The starting design was a helical minibinder of 93 residues, modelled against an RNA polymerase sigma-70 region 2 domain-containing protein from Candidatus Shapirobacteria. All structures and binding outcomes described here were computed, not measured.

Target sequence: MTISKQIPNNKLQNTISDEEIIKMVVAGDEEKYGKIISRYEKRLKGFIKKLIGNNLEVDDIVEDSLILAYQNLRGFDAKQQFSSWILRIAHNKTVDYIKKKKPKLVGDDEITNYELRMKTKV

Starting design: MSLLERLEKIIEKLEGDRSRKKALIRIAIAVEDVIEKGATMDRVNLALMYLIYAKHMLEEGKFKALSEEDRKELMKIVEEMIKEMKEIKKKLQ

In silico complex, binder last:
């Protein structure tokens, strides 16, 4: 399926492409990644909900997927569609959640330990 | 008051919002790791990504448990932290 068949006719045709945004981010304009977050957040949420339902963790998995995609942008093959690539990341992250695998990102144990340190500072 | 201490005051106000609270704690840990464990490209990039995501959440109105005053303070903290992480990243080149 091509991207061109999925774009509504009344949308602005000159919106910056995902690939152009990725080039800017990799070149050091990291805040442009906010545009990727805006484009994909709802789409990823819908995709993850199809896999695990209205689970309390859906928003966490969306966030982790977008962060992992950012970390791996240099490994993205521009011959592929970014949409397919980020959905694969979200699928794999959802599988990790189902299997209760330890994430590579800052995890619940670290968060809990930080919260305890905050309480003892006061 | 340090940026981390200012951030911690905001975190304390999010007791009823686990997801938003976790997002800010992740920033605090990642930024603290850059400062205390040493600046590496991986640490700086992780901190930047958590910060950019928080900026997006603020722009989308996702910190509803915070007052308007506290949301403005959080944005100032996030933007100042982004600036600092970018400066550190330039020195790592």
């Amino acid at each position: 399926m091509t991207i061109s068949k999925q774009i509504p006719n009344n949308k602005l045709q000159n919106t910056i492409s995902d690939e152009e945004i990725i080039k800017m981010v990799v070149a050091g304009d990291e805040e442009k990644y906010g545009k990727i977050i805006s484009r994909y957040e709802k789409r990823l949420k819908g995709f993850i909900k199809k896999l695990i339902g209205n689970n309390l963790e859906v928003d966490d998995i969306v966030e982790d997927s977008l962060i992992l995609a950012y970390q791996n942008l240099r490994g993205f093959d521009a011959k592929q569609q970014f949409s397919s690539w980020i959905l694969r990341i979200a699928h794999n992250k959802t599988v990790d959640y189902i299997k209760k695998k330890k994430p590579k990102l800052v995890g619940d144990d670290e968060i809990t330990n930080y919260e305890l340190r905050m309480k003892t500072k006061v | 008051m340090s940026l981390l201490e200012r951030l911690e005051k905001i975190i304390e106000k999010l007791e009823g919002d686990r997801s938003r609270k976790k997002a800010l704690i992740r920033i605090a840990i990642a930024v603290e790791d850059v400062i205390e464990k040493g600046a590496t490209m991986d640490r700086v990039n992780l901190a930047l990504m958590y910060l950019i995501y928080a900026k997006h959440m603020l722009e989308e109105g996702k910190f509803k448990a915070l007052s308007e005053e506290d949301r403005k303070e959080l944005m100032k903290i996030v933007e100042e932290m982004i600036k600092e992480m970018k400066e550190i990243k330039k020195k790592l080149q």

Residues below belong to the binder unless assigned to the target. Helices 1 and 2 lay against the target's C-terminal segment, with Ile25 and Ile29 on target Ile111 and Tyr114. Helix 3 placed Met49, Tyr50 and Tyr53 across a patch around target Ile37, Ile67 and Tyr70, and lysines on helix 4 paired with target Glu30 and Glu31. This was the initial working design, the best so far, on which each mutant was built and against which it was judged.

The first mutant, R26V in helix 2, gave no predicted change in affinity. Arg26 had formed a salt bridge with target Asp64 and a hydrogen bond to the backbone of target Val106. Valine gave up both but still rested on target Val106 and Ile111, suggesting that nonpolar contact sufficed here. The swap was not kept.

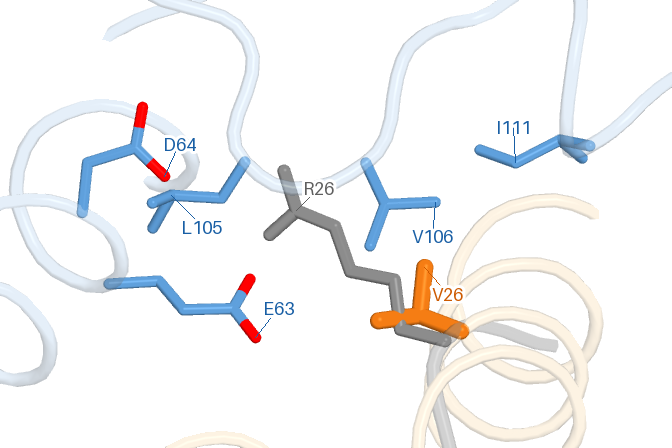
R26V near target Asp64, Val106 and Ile111, with the old side chain in gray, the new one in orange and target residues in blue. Only one of the repeated predictions is pictured each time, with dashes for its possible hydrogen bonds; the text counts only contacts that most of the models share.

The E8K/K89F mutant had lower predicted affinity than the working design and was dropped. In helix 1, Lys8 stayed against target Tyr114 and Met118 but lost the glutamate's hydrogen bond to that tyrosine and its salt bridge to target Lys121. In helix 4, Phe89 only grazed target Glu30, with which the lysine had paired. Either loss of charge complementarity could have been responsible.

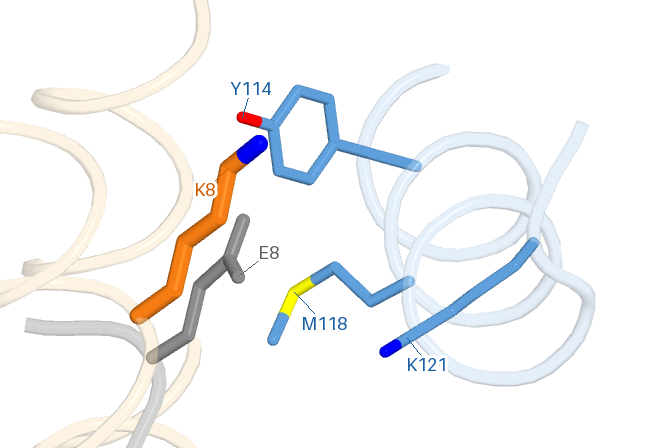
E8K beside target Tyr114, Met118 and Lys121.

Grafting E32D, Y53R and E60A onto the working design loosened its modelled grip on the target. The shorter Asp32 no longer bridged to target Arg117, and Ala60 lost a marginal contact with target Ser38. Arg53 paired with target Glu41 and Glu63 but lacked the tyrosine's packing on target Leu66. The new salt bridges apparently did not offset the losses, and no swap was retained.

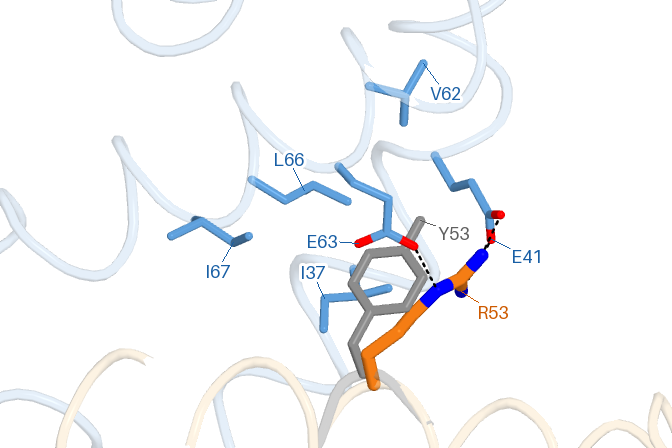
Y53R among target Ile37, Glu41, Glu63 and Leu66.

For L48M with I82F, the computed consequence was a gain in binding. Met48 in helix 3 and Phe82 in helix 4 lay against target Glu30 and Glu31, respectively, as their predecessors had. Nearby, Lys86 moved from target Glu31 to target Glu30 and the backbone of target Gly28, while Arg18 gained a salt bridge to target Glu115. The new side chains may have better covered the glutamates' aliphatic stems. Both entered the working design.

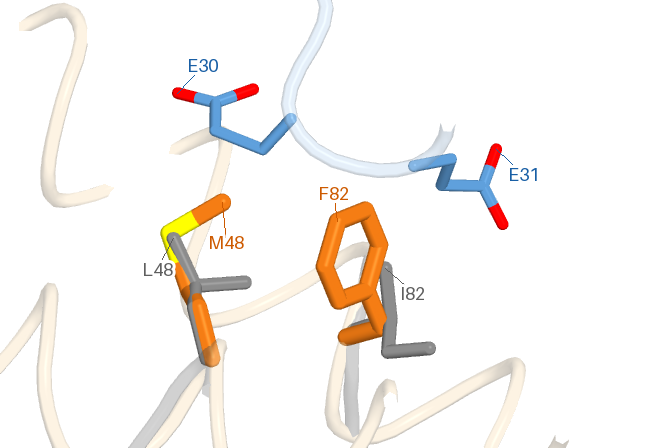
L48M and I82F with target Glu30 and Glu31.

M49L appeared to compromise predicted binding severely and was rejected. Met49, in helix 3, had reached target Tyr33, Ile37, Ile67 and Tyr70, and leucine kept all but target Ile37. So small a change in contacts hardly explained the penalty, although the branched leucine may have fitted poorly where flexible methionine could adapt.

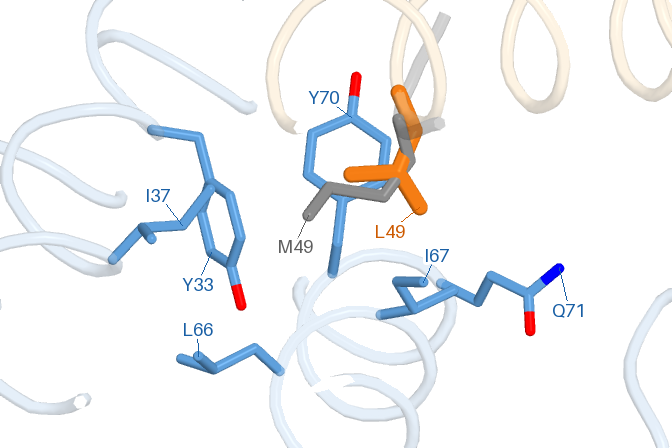
M49L among target Tyr33, Ile37, Ile67 and Tyr70.

Combining M49W, Y53G and F82I led to a large predicted loss of affinity, and the mutant was discarded. The complex could not be modelled reliably, leaving its contacts unknown. Tryptophan may have crowded the hydrophobic patch, while glycine removed the ring that had covered target Ile37 and could have destabilized helix 3.

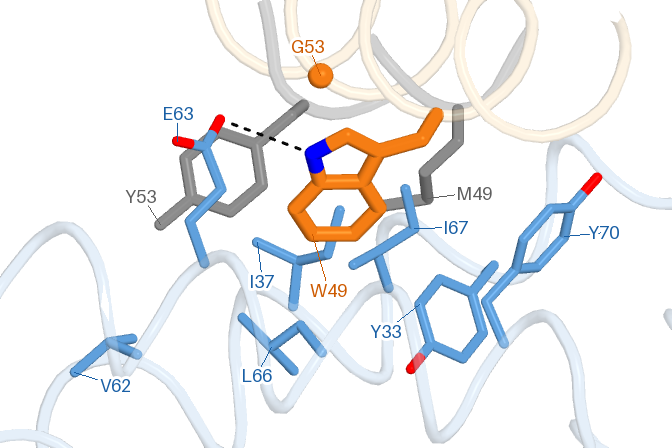
M49W and Y53G with target Tyr33, Ile37, Glu63 and Tyr70.

With R18L, E32L and K86E, computed affinity was far below that of the working design, which stood unchanged. The original residues had formed salt bridges with target Glu115, Arg117 and Glu30, respectively. Leu18 and Glu86 found no stable partner, and Leu32 merely brushed target Tyr114. Removing complementary charges at several sites together probably accounted for the decline.

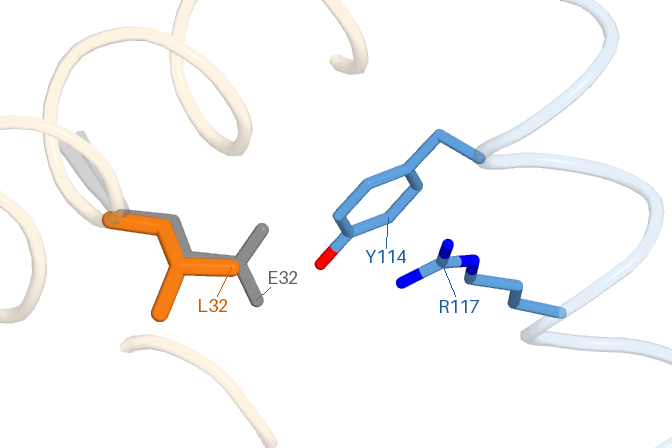
E32L beside target Tyr114 and Arg117.

Introducing N45L into helix 3 left the modelled grip unchanged. Asn45 had scarcely reached target Tyr70, whereas leucine settled against target Glu30. Meanwhile Lys86 lost its links to target Gly28 and Glu30, so added packing may have been offset by lost polar contacts. Asn45 was retained.

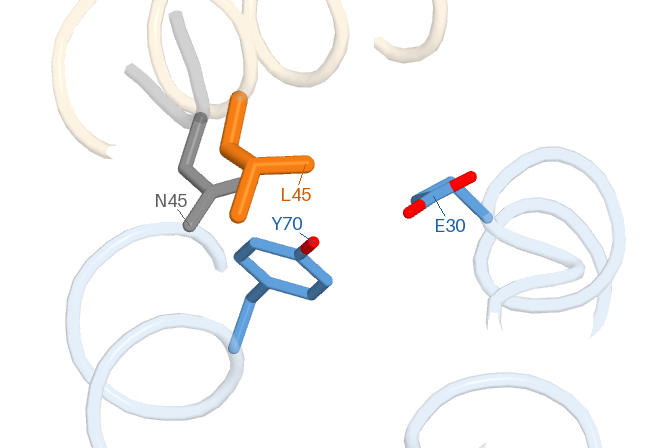
N45L with target Glu30 and Tyr70.

The expected effect of Y50E, H56I and K62H on complex formation was a loss. Tyr50 had packed against target Val106 and hydrogen-bonded to its backbone; Glu50 did neither and brought a negative charge close to target Glu63. Ile56 still packed but could not reproduce the histidine's hydrogen bonds to target Ser38 and Glu41, and His62 lost the salt bridge to that glutamate. Each swap plausibly suited this acidic surface less well, and none was kept.

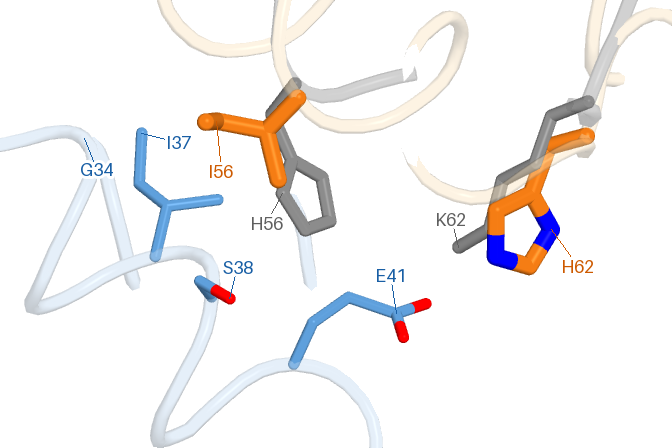
H56I and K62H near target Gly34, Ile37, Ser38 and Glu41.

Together, L46Y, I52L and F82M appeared to weaken modelled binding sharply and were set aside. Leu46 had made only glancing contacts, whereas Tyr46 lay on target Ile67, Leu105 and Val106 and hydrogen-bonded to the valine's backbone. Arg26 lost its own bond to that backbone and switched from target Asp64 to target Asp60. Leu52 met target Glu31 instead of target Glu30, and Met82 kept the phenylalanine's partner. These rearrangements did not clearly explain the size of the loss.

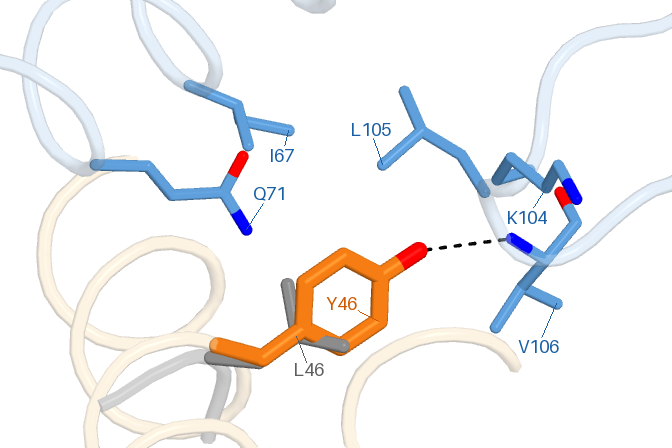
L46Y among target Ile67, Gln71, Leu105 and Val106.

For K62S, in the loop after helix 3, the prediction was no change in affinity. Serine gave up the lysine's salt bridge to target Glu41, implying that this pairing had contributed little, as is common for charges exposed to water. The working design kept Lys62.

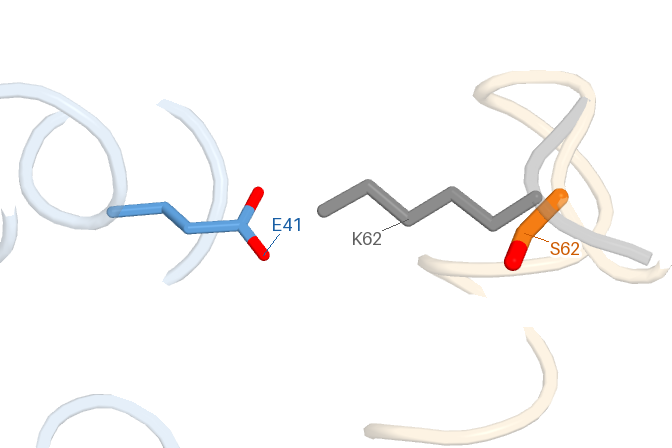
K62S with target Glu41.

The K62R mutant had higher predicted affinity than the working design and replaced it. Arginine paired with target Glu41 just as lysine had, so no new partner explained the gain. Because serine had matched lysine, the benefit probably lay less in charge alone than in the reach and hydrogen-bonding geometry of the guanidinium group.

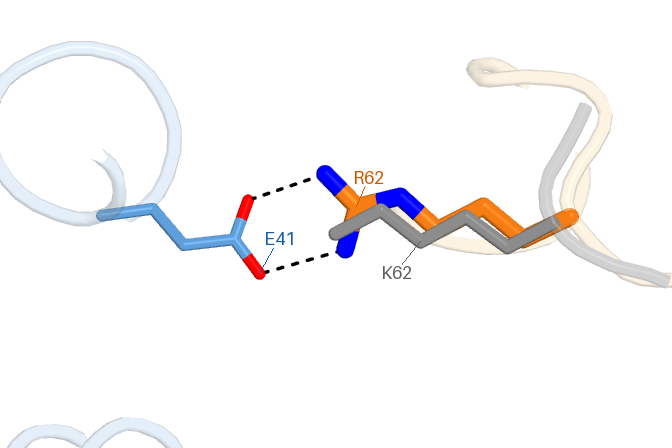
K62R with target Glu41.

Adding I25H and I52M neither tightened nor loosened the computed grip. His25, in helix 2, kept the isoleucine's contacts with target Ile111, Tyr114 and Glu115, while Met52 exchanged target Glu30 for target Glu31, Tyr33 and Tyr70. Helix 1 lost contacts with target Met118 and Lys121, possibly cancelling any benefit. Neither swap was carried forward.

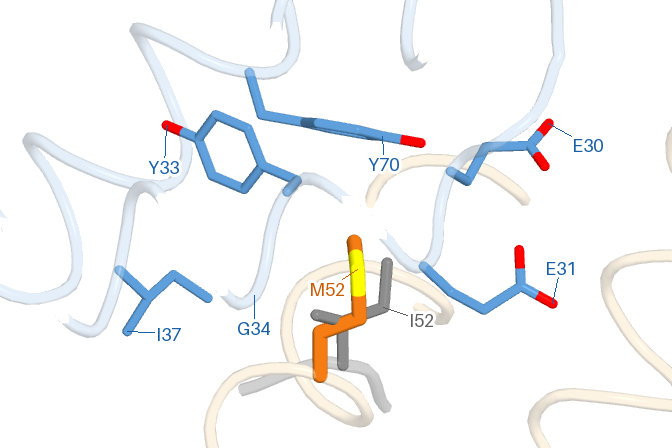
I52M among target Glu30, Glu31, Tyr33 and Tyr70.

I25L made no appreciable difference to predicted complex formation and was not adopted. Leucine covered target Ile111, Tyr114 and Glu115, as isoleucine and histidine had, suggesting that this site accepted several shapes of moderate size.

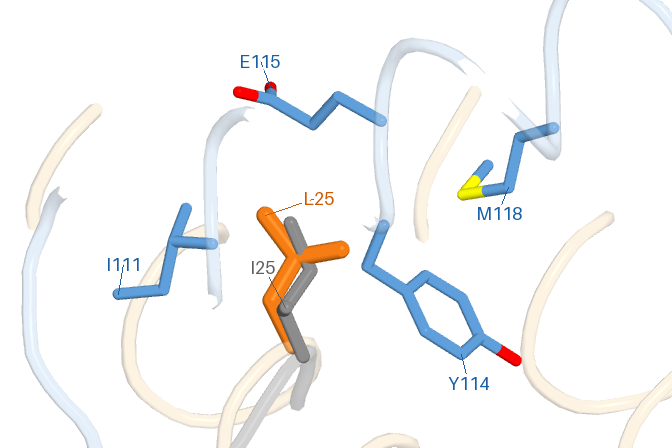
I25L against target Ile111, Tyr114 and Glu115.

The combination of D42E, M49A and M85Q appeared to boost computed binding and became the working design. Glu42 just reached target Gln71, where aspartate had made no lasting contact, and position 85 in helix 4 had no steady partner before or after. Ala49 kept target Ile67 and Tyr70 but released target Tyr33 and Ile37, while Arg26 shifted from target Asp64 to target Asp60. Losing target Ile37 was therefore unlikely to explain the earlier leucine penalty by itself. A small side chain may have let helix 3 seat more comfortably, although alanine's contribution was not isolated.

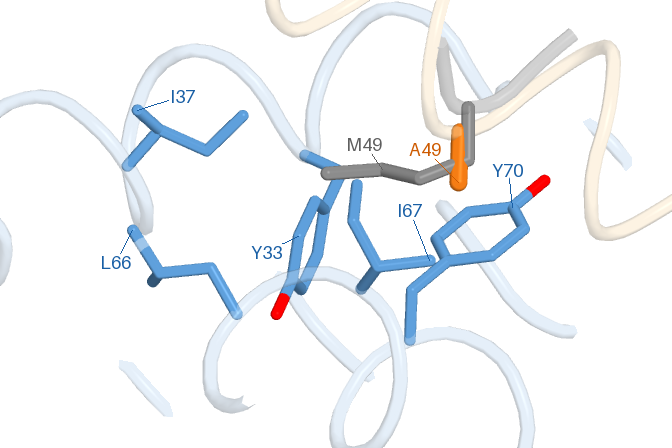
M49A among target Tyr33, Ile37, Ile67 and Tyr70.

The reversion M48L produced no predicted change in affinity, and Met48 stayed. Both side chains rested on target Glu30. This hinted that Phe82 had supplied the earlier joint gain, though the surrounding design had since changed.

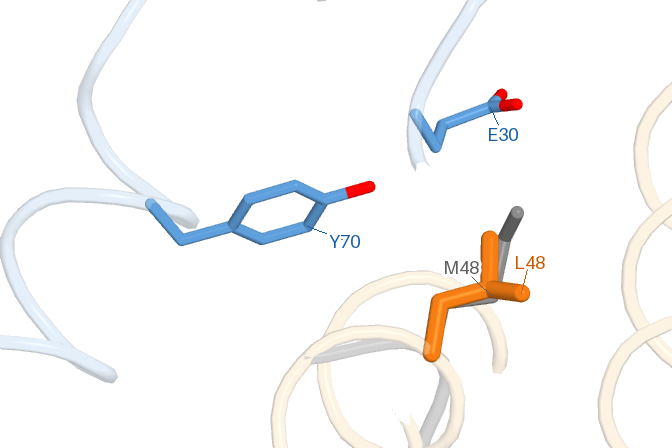
M48L near target Glu30 and Tyr70.

The modelled affinity of the E8N mutant was about that of the working design, so Glu8 remained. Asparagine lost the salt bridge to target Lys121 but preserved the hydrogen bond to target Tyr114 and the packing on that ring and target Met118. A negative charge thus seemed dispensable here.

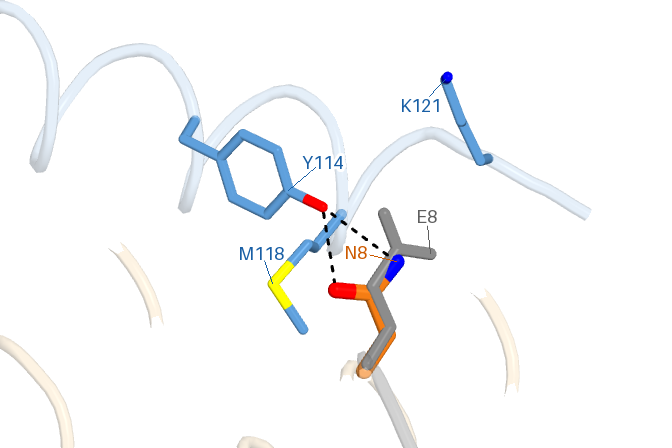
E8N beside target Tyr114, Met118 and Lys121.

The best design overall carried D42E, L48M, M49A, K62R, I82F and M85Q. Its interface was modelled with confidence, and its predicted binding was far better than at the start.

Final design: MSLLERLEKIIEKLEGDRSRKKALIRIAIAVEDVIEKGATMERVNLAMAYLIYAKHMLEEGRFKALSEEDRKELMKIVEEMFKEQKEIKKKLQ

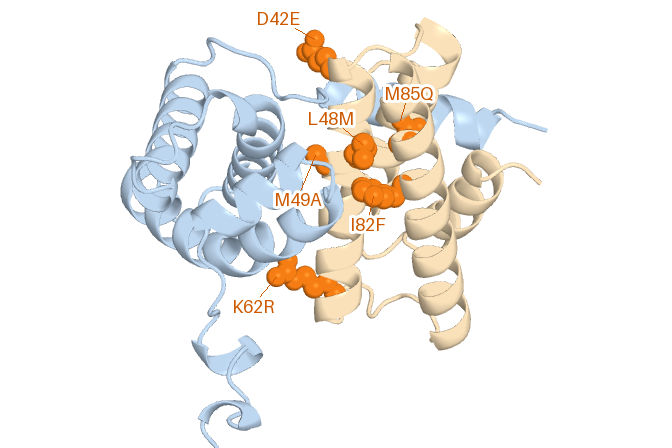
The final complex, with the target in pale blue, the binder in pale orange and side chains that differ from the start as orange spheres.

Overall, the predictions favored a binder that covered both hydrophobic patches and bordered them with complementary charges. On helix 2, medium-sized side chains at positions 25 and 29 covered target Ile111 and Tyr114, although only position 25 was varied. On helix 3, the favored arrangement placed alanine or flexible methionine at position 49 against target Ile67 and Tyr70, alongside Tyr50, Tyr53 and His56, rings able both to pack and to hydrogen-bond. At the rim, the predictions favored Arg62 opposite target Glu41, probably Phe82 on target Glu31, Glu32 opposite target Arg117, and Lys86 and Lys89 near target Glu30. Positions 8, 26, 45 and 48 each tolerated a single swap.

The clearest feature to avoid was leucine at position 49. On the weaker evidence of combined swaps, the predictions also disfavored bulky aromatics at positions 46 and 49, loss of the helix 3 rings, an acidic residue facing target Glu63, and removal of several rim salt bridges at once.